# A minibinder on a RinA-family phage regulator

The surface covered by this binder was mostly helical, a strip of aliphatic and aromatic side chains bordered by polar and charged ones. It belonged to a RinA-family phage transcriptional regulator from Weissella. All structures here were generated by models, and the effects on binding were computed from them rather than measured.

Target sequence: MADVLDKVLSDYFTGRLEANIKSRKMEIQYNVNRTPDENIGGGRKQNDYNNPIELRMIKEQQDEQLQNWILQKNIIDVFYPTAVDYQQRVLKARYGMHESWIDIALAEHVEIRTVIRWRDDFKDGILGHLLSTLKPMSFLGHVIDKKVAEKGA

Starting binder, 68 residues: DEEEYKKKIKKLLKRAKKAKKKLKKAKKKGDKKKARRRFFRSAFFLIRLAQKYGSEKVLPKVKYLLSQ

Backbone model:
């Protein structure tokens, strides 16, 4: 659980998450632009030249992994800027630059336990929601969304 | 449908902005945690809704407004 969220944060701050999104979109676009037998065995022939664009958008929306990556990125894009400036520095240093906790603590002029606490405070705010984006979105995603809605009542 | 979706977007955006104001004003640790949870909850549902049903312009605008 914590290891999975650490992986998502690392992918975000190193740029791997954005790279994964781009790469998967390119794969989908390439498959749409090929002959019908290479796109999907059960696909229908299309009579409209604009169908490749529409088909690509449909295939992107149906791709659970791509949608999970996009959601992860969008959530962190919004939540990270609400962190205090020293939390932002710690997150970038730890997850973007892979600095040790000792080096981060020295740079911030605080104890190691303090920088770890700053990181943990940030993770606590997003942990439950990001769990739903790391698993298939079908039934489990619905269960997590319902739990969050009940908690907010 | 399209009208219901737009109403939900507006409601969630209003809730998220209100929660963000409370987060900026909160002084106690407990109040900050509560406001942050409410902001994230509203923002999460808003982003997910815009991502699933919105045009390509909706999600960037939602992210911008949430960043204010």
């Amino acid at each position: 659980m914590a290891d999975v969220l650490d992986k998502v944060l690392s992918d975000y701050f190193t740029g791997r998450l954005e790279a994964n999104i781009k790469s998967r979109k390119m794969e989908i676009q390439y498959n749409v632009n090929r002959t019908p037998d290479e796109n999907i065995g059960g696909g229908r022939k299309q009579n409209d030249y604009n169908n490749p664009i529409e088909l690509r958008m449909i295939k992107e929306q149906q791709d659970e992994q791509l949608q999970n990556w996009i959601l992860q990125k969008n959530i962190i894009d919004v939540f990270y800027p609400t962190a205090v400036d020293y939390q932002q520095r710690v997150l970038k240093a730890r997850y973007g630059m892979h600095e040790s906790w000792i080096d981060i603590a020295l740079a911030e002029h605080v104890e190691i336990r303090t920088v770890i606490r700053w990181r943990d405070d940030f993770k606590d705010g997003i942990l439950g929601h990001l769990l739903s984006t790391l698993k298939p979105m079908s039934f489990l995603g619905h269960v997590i969304d319902k739990k969050v809605a009940e908690k907010g009542a | 449908d399209e009208e219901e979706y737009k109403k939900k977007i507006k409601k969630l955006l209003k809730r998220a902005k209100k929660a963000k104001k409370k987060l900026k004003k909160a002084k106690k640790k407990g109040d900050k945690k509560k406001a942050r949870r409410r902001f994230f909850r509203s923002a999460f549902f808003l982003i997910r809704l815009a991502q699933k049903y919105g045009s390509e312009k909706v999600l960037p605008k939602v992210k911008y407004l949430l960043s204010q």

The binder laid its second helix along the target's L71, I75, V78 and F79, while its third helix reached N74, D77 and V78. Each mutant was compared with the parent, the best design up to that point, and its swaps were carried forward only if it improved on that parent.

## Q51N

Q51N, in the binder's second helix, was predicted to diminish binding severely. The glutamine had hydrogen-bonded to the target's Q61, Q67 and N74 while resting against I70 and L71. The mutant could not be placed reliably on the target. Asparagine keeps the amide but is one carbon shorter, so it may have fallen short of its partners.

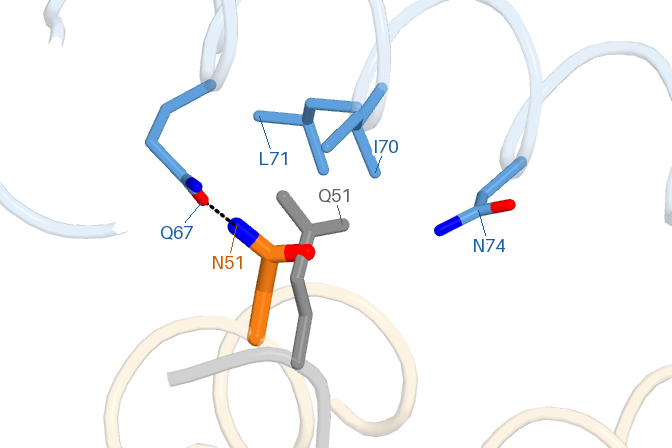
Q51N beside the target's Q67, I70, L71 and N74, with the old side chain gray, the new one orange and target residues blue, as in all the close-ups. Here and below, any dashes link polar atoms that lie close in one sampled model; the text goes by what most predictions agree on, which may be fewer bonds.

## F40P and R41H

These neighboring second-helix swaps were computed to be highly unfavorable. F40 had nestled among the target's I75, F79, I126 and H129, whereas proline met only F79, and the binder shifted. Position 41 was peripheral with either side chain. Proline disrupts helical hydrogen bonding and is the likelier cause, though it was not tested alone.

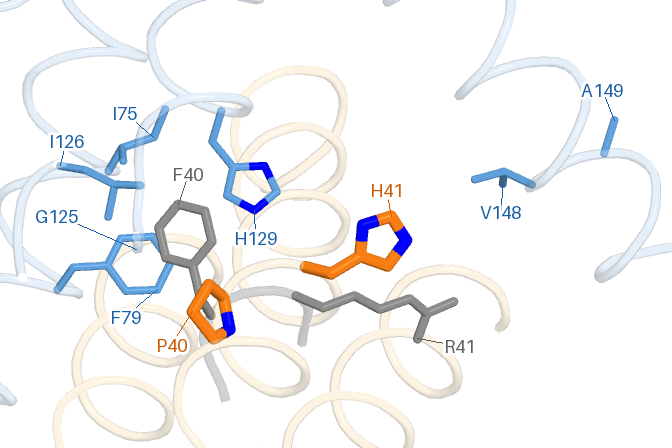
F40P and R41H near the target's I75, F79, I126 and H129.

## K63Y

Placing K63Y in the third helix was predicted to be very harmful. Despite the like charge of the target's K73 nearby, the lysine had formed a salt bridge with D77, hydrogen-bonded to N74 and touched V78. No dependable binding mode emerged with tyrosine, perhaps because a neutral, rigid ring could not replace that flexible positive charge.

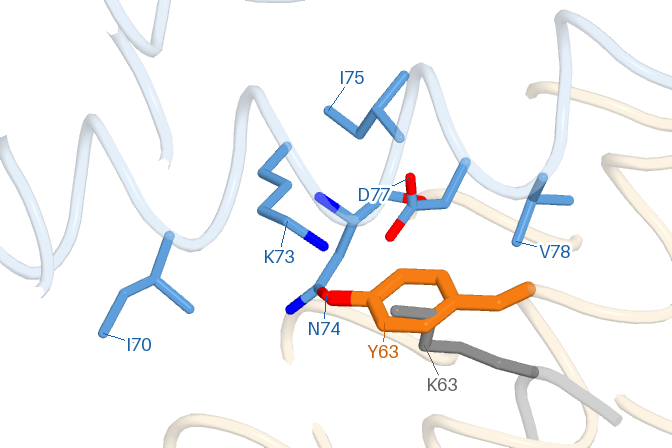
K63Y, overlaid on the parent's pose, with the target's K73, N74, D77 and V78.

## R36Y

A large drop in binding was predicted for R36Y, early in the second helix. Arginine had leaned on the target's F79, while tyrosine lay against G125 instead. Giving up the F79 contact and the charge may have mattered, but so small a change in contacts does not fully explain the drop.

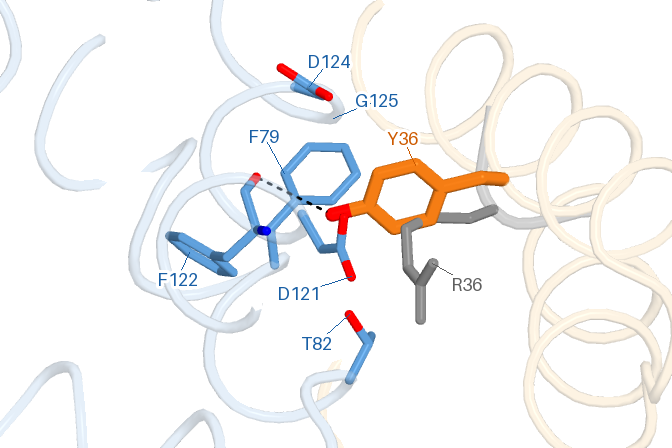
R36Y with the target's F79, T82, D121 and G125.

## K52L

K52L, late in the second helix, was computed to be strongly unfavorable. Both side chains only grazed the target's Q61. The binder moved, its Q51 gained a hydrogen bond to the target's L71 backbone, and its K63 left the like-charged K73. Those changes look benign and leave the result unexplained.

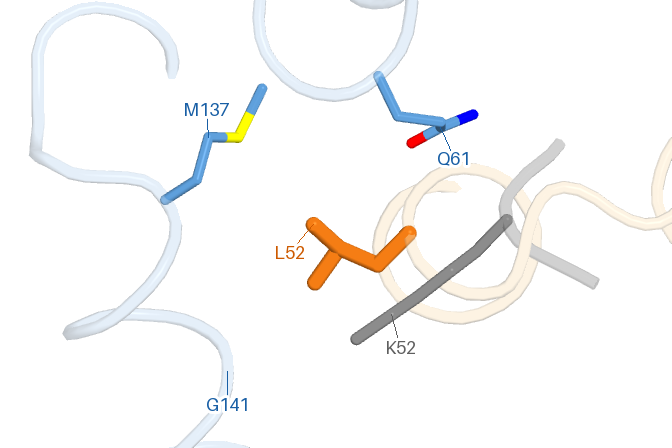
K52L with the target's Q61, M137 and G141.

## R36F and R41N

Together, the second-helix swaps R36F and R41N were predicted to diminish binding greatly. R36 had contacted the target's F79, and R41 had brushed H129 and V148. The mutant's position on the target was uncertain. As with R36Y, a ring had replaced the arginine at 36, but a second charge went too, so the cause could not be assigned.

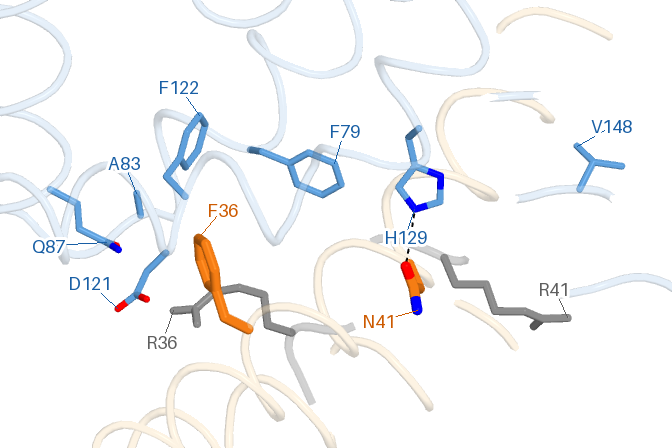
R36F and R41N near the target's F79, D121, H129 and V148.

## F39I and F45V

This second-helix pair was predicted to be very harmful. F39 had covered the target's V78 and T82, and F45 had met V148, but neither replacement kept a lasting contact. The binder shifted, separating its F40 from the target's H129 and breaking the hydrogen bond from its K63 to N74. The smaller, branched side chains probably lacked the reach of the rings.

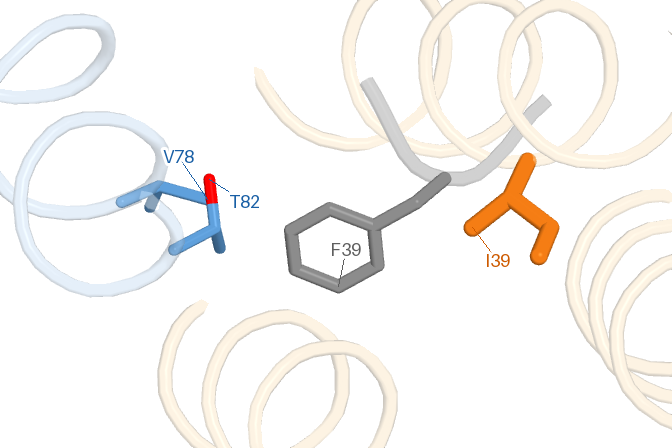
F39I with the target's V78 and T82.

## F39D and F44Y

Combining F39D with F44Y, also in the second helix, was computed to be deeply unfavorable. The rings had sat against the target's V78 and T82, and against L71, I75 and H129, respectively. Modelling found no trustworthy pose for the mutant. A carboxylate beside valine would be costly to strip of water, although the added hydroxyl at 44 may have contributed.

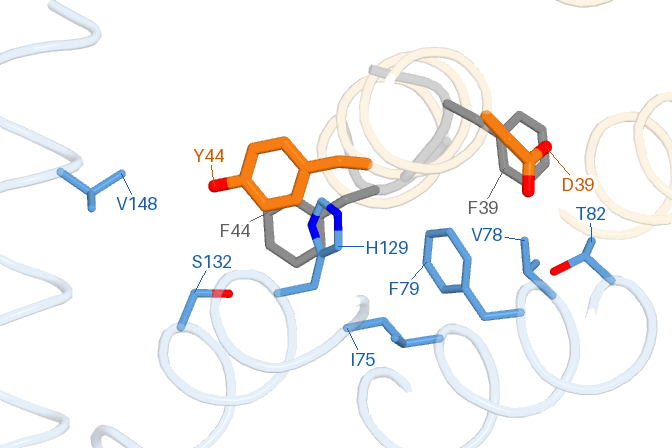
F39D and F44Y near the target's I75, V78, T82 and H129.

## F40M

The single second-helix swap F40M was predicted to diminish binding. Methionine retained the ring's contacts with the target's F79 and H129 but lost I75 and I126. It seems to have surrendered nonpolar contact without offering a hydrogen bond in return.

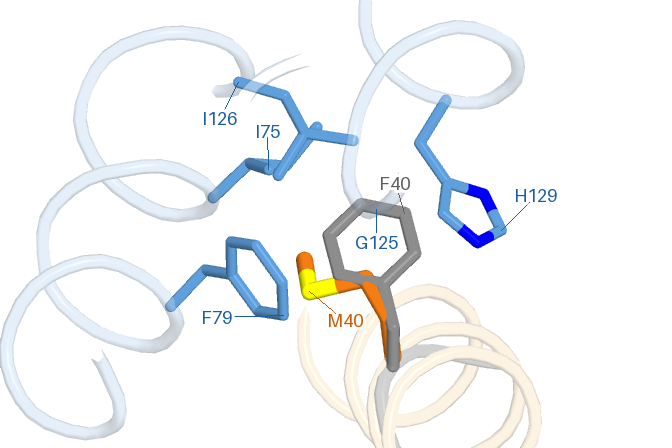
F40M with the target's I75, F79, I126 and H129.

## R37L and L66H

R37L in the second helix and L66H in the third were together predicted to do great harm to binding. R37 had no regular partner on the target, while L66 had rested on V78. The mutant did not settle into a credible complex. A polar histidine plausibly suited that valine poorly, but the two swaps were not separated.

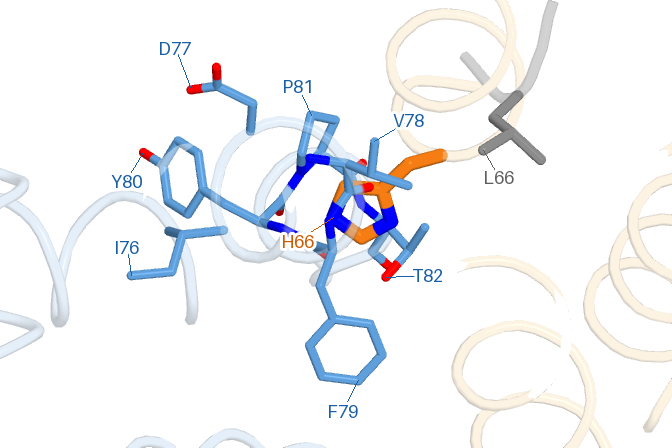
L66H, overlaid on the parent's pose, near the target's D77, V78 and P81.

## F40Y and S55G

Pairing F40Y in the second helix with S55G in the following loop was predicted to boost binding. Tyrosine left the target's I75, I126 and H129 but stayed against F79, and it hydrogen-bonded to the F79 backbone and to T82. Position 55 made no sustained contact before or after.

The binder also shifted. Its R36 gained a hydrogen bond to the target's T82 backbone, and its E56 formed a salt bridge with the target's R56, albeit near the like-charged E60. The binder's Q51 lost its bond to the target's N74, and its K63 slipped off V78. The new hydroxyl, a more flexible loop, or both may have been responsible. This mutant became the parent.

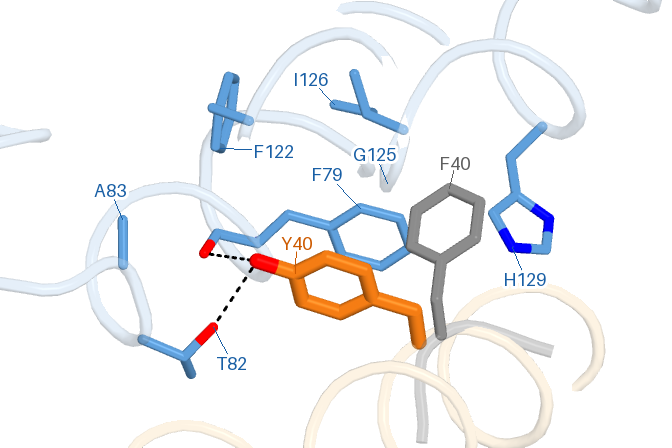
F40Y with the target's F79, T82, I126 and H129.

## I47L

I47L, in the second helix, was predicted to be helpful. Leucine kept isoleucine's contacts with the target's N74 and V78 and added I75, although the binder's L59 lost touch with N74. Moving the branch farther from the backbone apparently fitted the nonpolar strip better. The swap was carried forward.

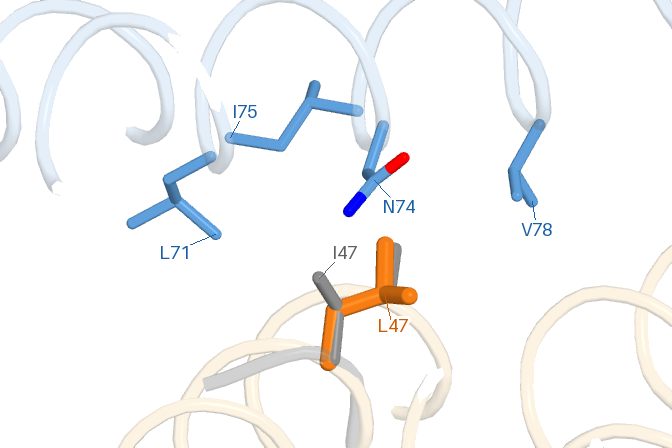
I47L with the target's L71, N74, I75 and V78.

## Y40Q and L47Q

Introducing glutamine at both second-helix positions was computed to be highly unfavorable. Q40 still touched the target's F79 but lacked tyrosine's hydrogen bonds and its contact with G125. Q47 kept N74 and V78 but lost I75. The binder's Q51 also left the target's I70, and a new salt bridge from its K33 to D121 did not compensate. A polar amide on the nonpolar strip at 47 was a plausible liability, though not an isolated one.

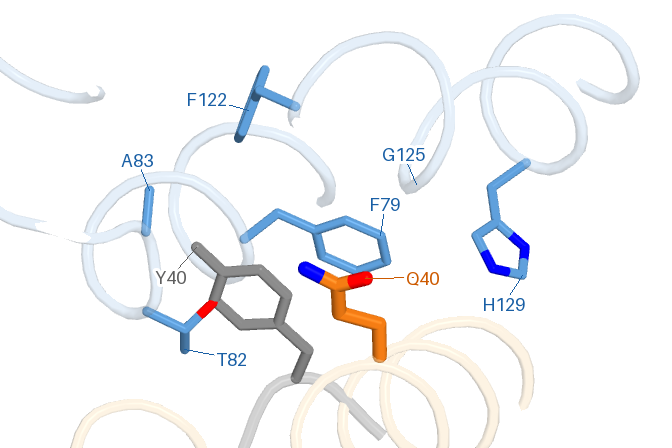
Y40Q with the target's F79, T82, G125 and H129.

## L23K and Y40Q

With L23K in the first helix, Y40Q was predicted to diminish binding. L23 had lain against the target's T82, whereas lysine hydrogen-bonded to its backbone. Q40 touched F79 and bonded to T82, but lost the bond to the F79 backbone. The binder's R36 traded its hydrogen bond to the target's T82 backbone for simple contact and, like K33, formed a salt bridge with D121. Such exposed bridges may have been worth less than the contacts lost.

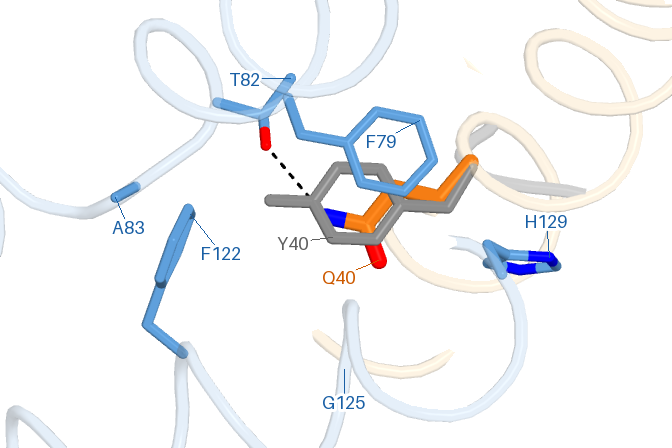
Y40Q near the target's F79, T82 and A83.

## Y40Q and F44G

Y40Q together with F44G, one helical turn away, was computed to be favorable. Q40 again contacted the target's F79 and hydrogen-bonded to T82. F44 had pressed against I75 and H129, which glycine only skimmed. Meanwhile, the binder's R48 gained contact and a hydrogen bond with the target's H129, and its Q51 bonded to the L71 backbone.

Removing the ring may have made room for R48. Since both other Y40Q mutants had fared worse than this same parent, the glutamine's effect probably depended on its companion swap. Both swaps passed into the new parent.

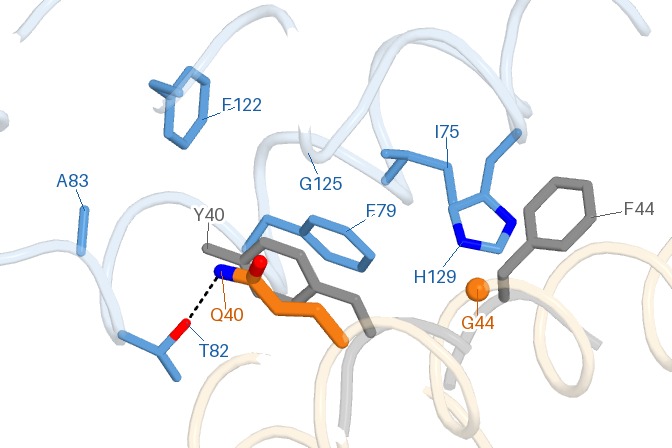
Y40Q and F44G with the target's I75, F79, T82 and H129.

## Q40H

Q40H, in the second helix, was predicted to be harmless but no real help. Histidine reproduced glutamine's contact with the target's F79 and its hydrogen bond to T82, and the binder's R36 picked up the target's A83. Either polar side chain seemed able to fill the role, and the parent kept glutamine.

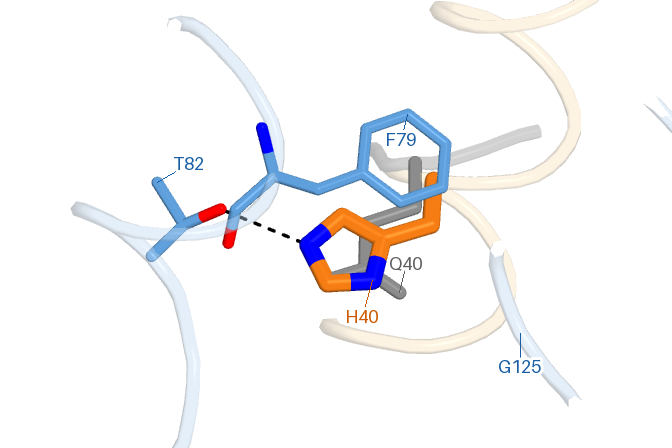
Q40H with the target's F79, T82 and G125.

## R48K and K52R

Exchanging these second-helix basic residues was predicted to leave binding essentially unchanged. K48 still lay against the target's L71 but lost arginine's contact and hydrogen bond with H129. Position 52 continued to graze Q61. The binder's Q40 gave up its bond to the target's T82 and gained a backbone hydrogen bond with H129, so gains and losses may have balanced. The parent was retained.

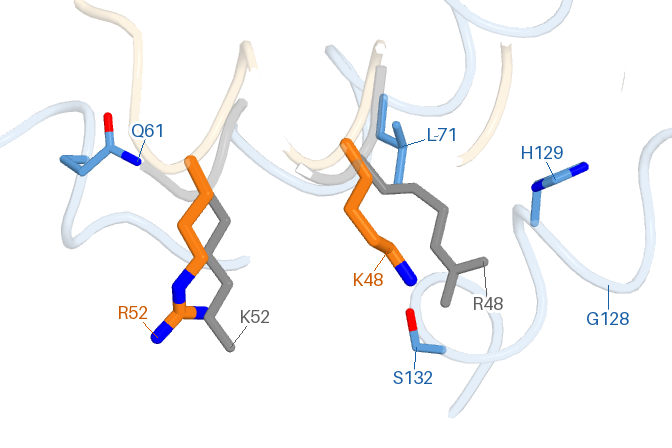
R48K and K52R near the target's Q61, L71 and H129.

## The resulting design

The best design overall carried F40Q, F44G, I47L and S55G. It was predicted to bind far better than the starting binder, through a confidently modelled interface.

Final sequence: DEEEYKKKIKKLLKRAKKAKKKLKKAKKKGDKKKARRRFQRSAGFLLRLAQKYGGEKVLPKVKYLLSQ

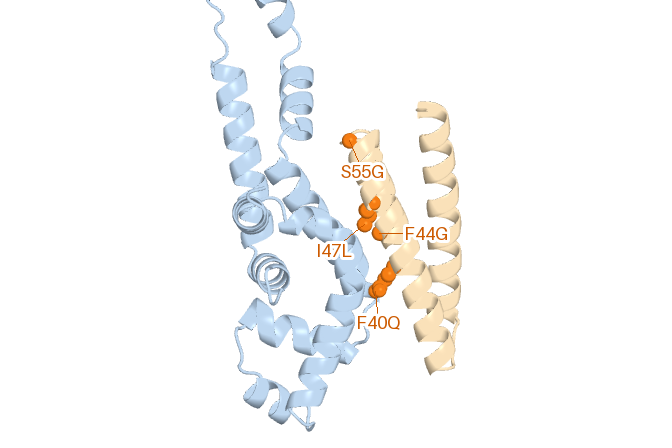
The whole final complex, with the target pale blue, the binder pale orange and side chains that differ from the start as orange spheres.

## What the target wants from a binder

The predictions favored nonpolar cover for the target's I75 and V78. Leucine at binder position 47 reached both and outperformed isoleucine, while F39 and L66 also covered V78. Near the target's F79 and T82, they favored a side chain at 40 able both to make contact and to hydrogen-bond: tyrosine alongside S55G, then glutamine or histidine once 44 was glycine.

Long polar side chains held the margins of the modelled interface. The binder's Q51 reached the target's Q61, Q67 and L71, its K63 paired with D77 and N74, and its R36 bonded to the T82 backbone. Its loop residue E56 paired with the target's R56. Arginine at 48 engaged the target's L71 and H129, though lysine was tolerated alongside K52R.

The predictions argued against asparagine at 51, tyrosine at 36 or 63, methionine at 40 and leucine at 52. On the weaker evidence of paired swaps, they also discouraged proline in the second helix, smaller side chains at 39 and 45, and polar or charged replacements at 23, 39, 47 and 66.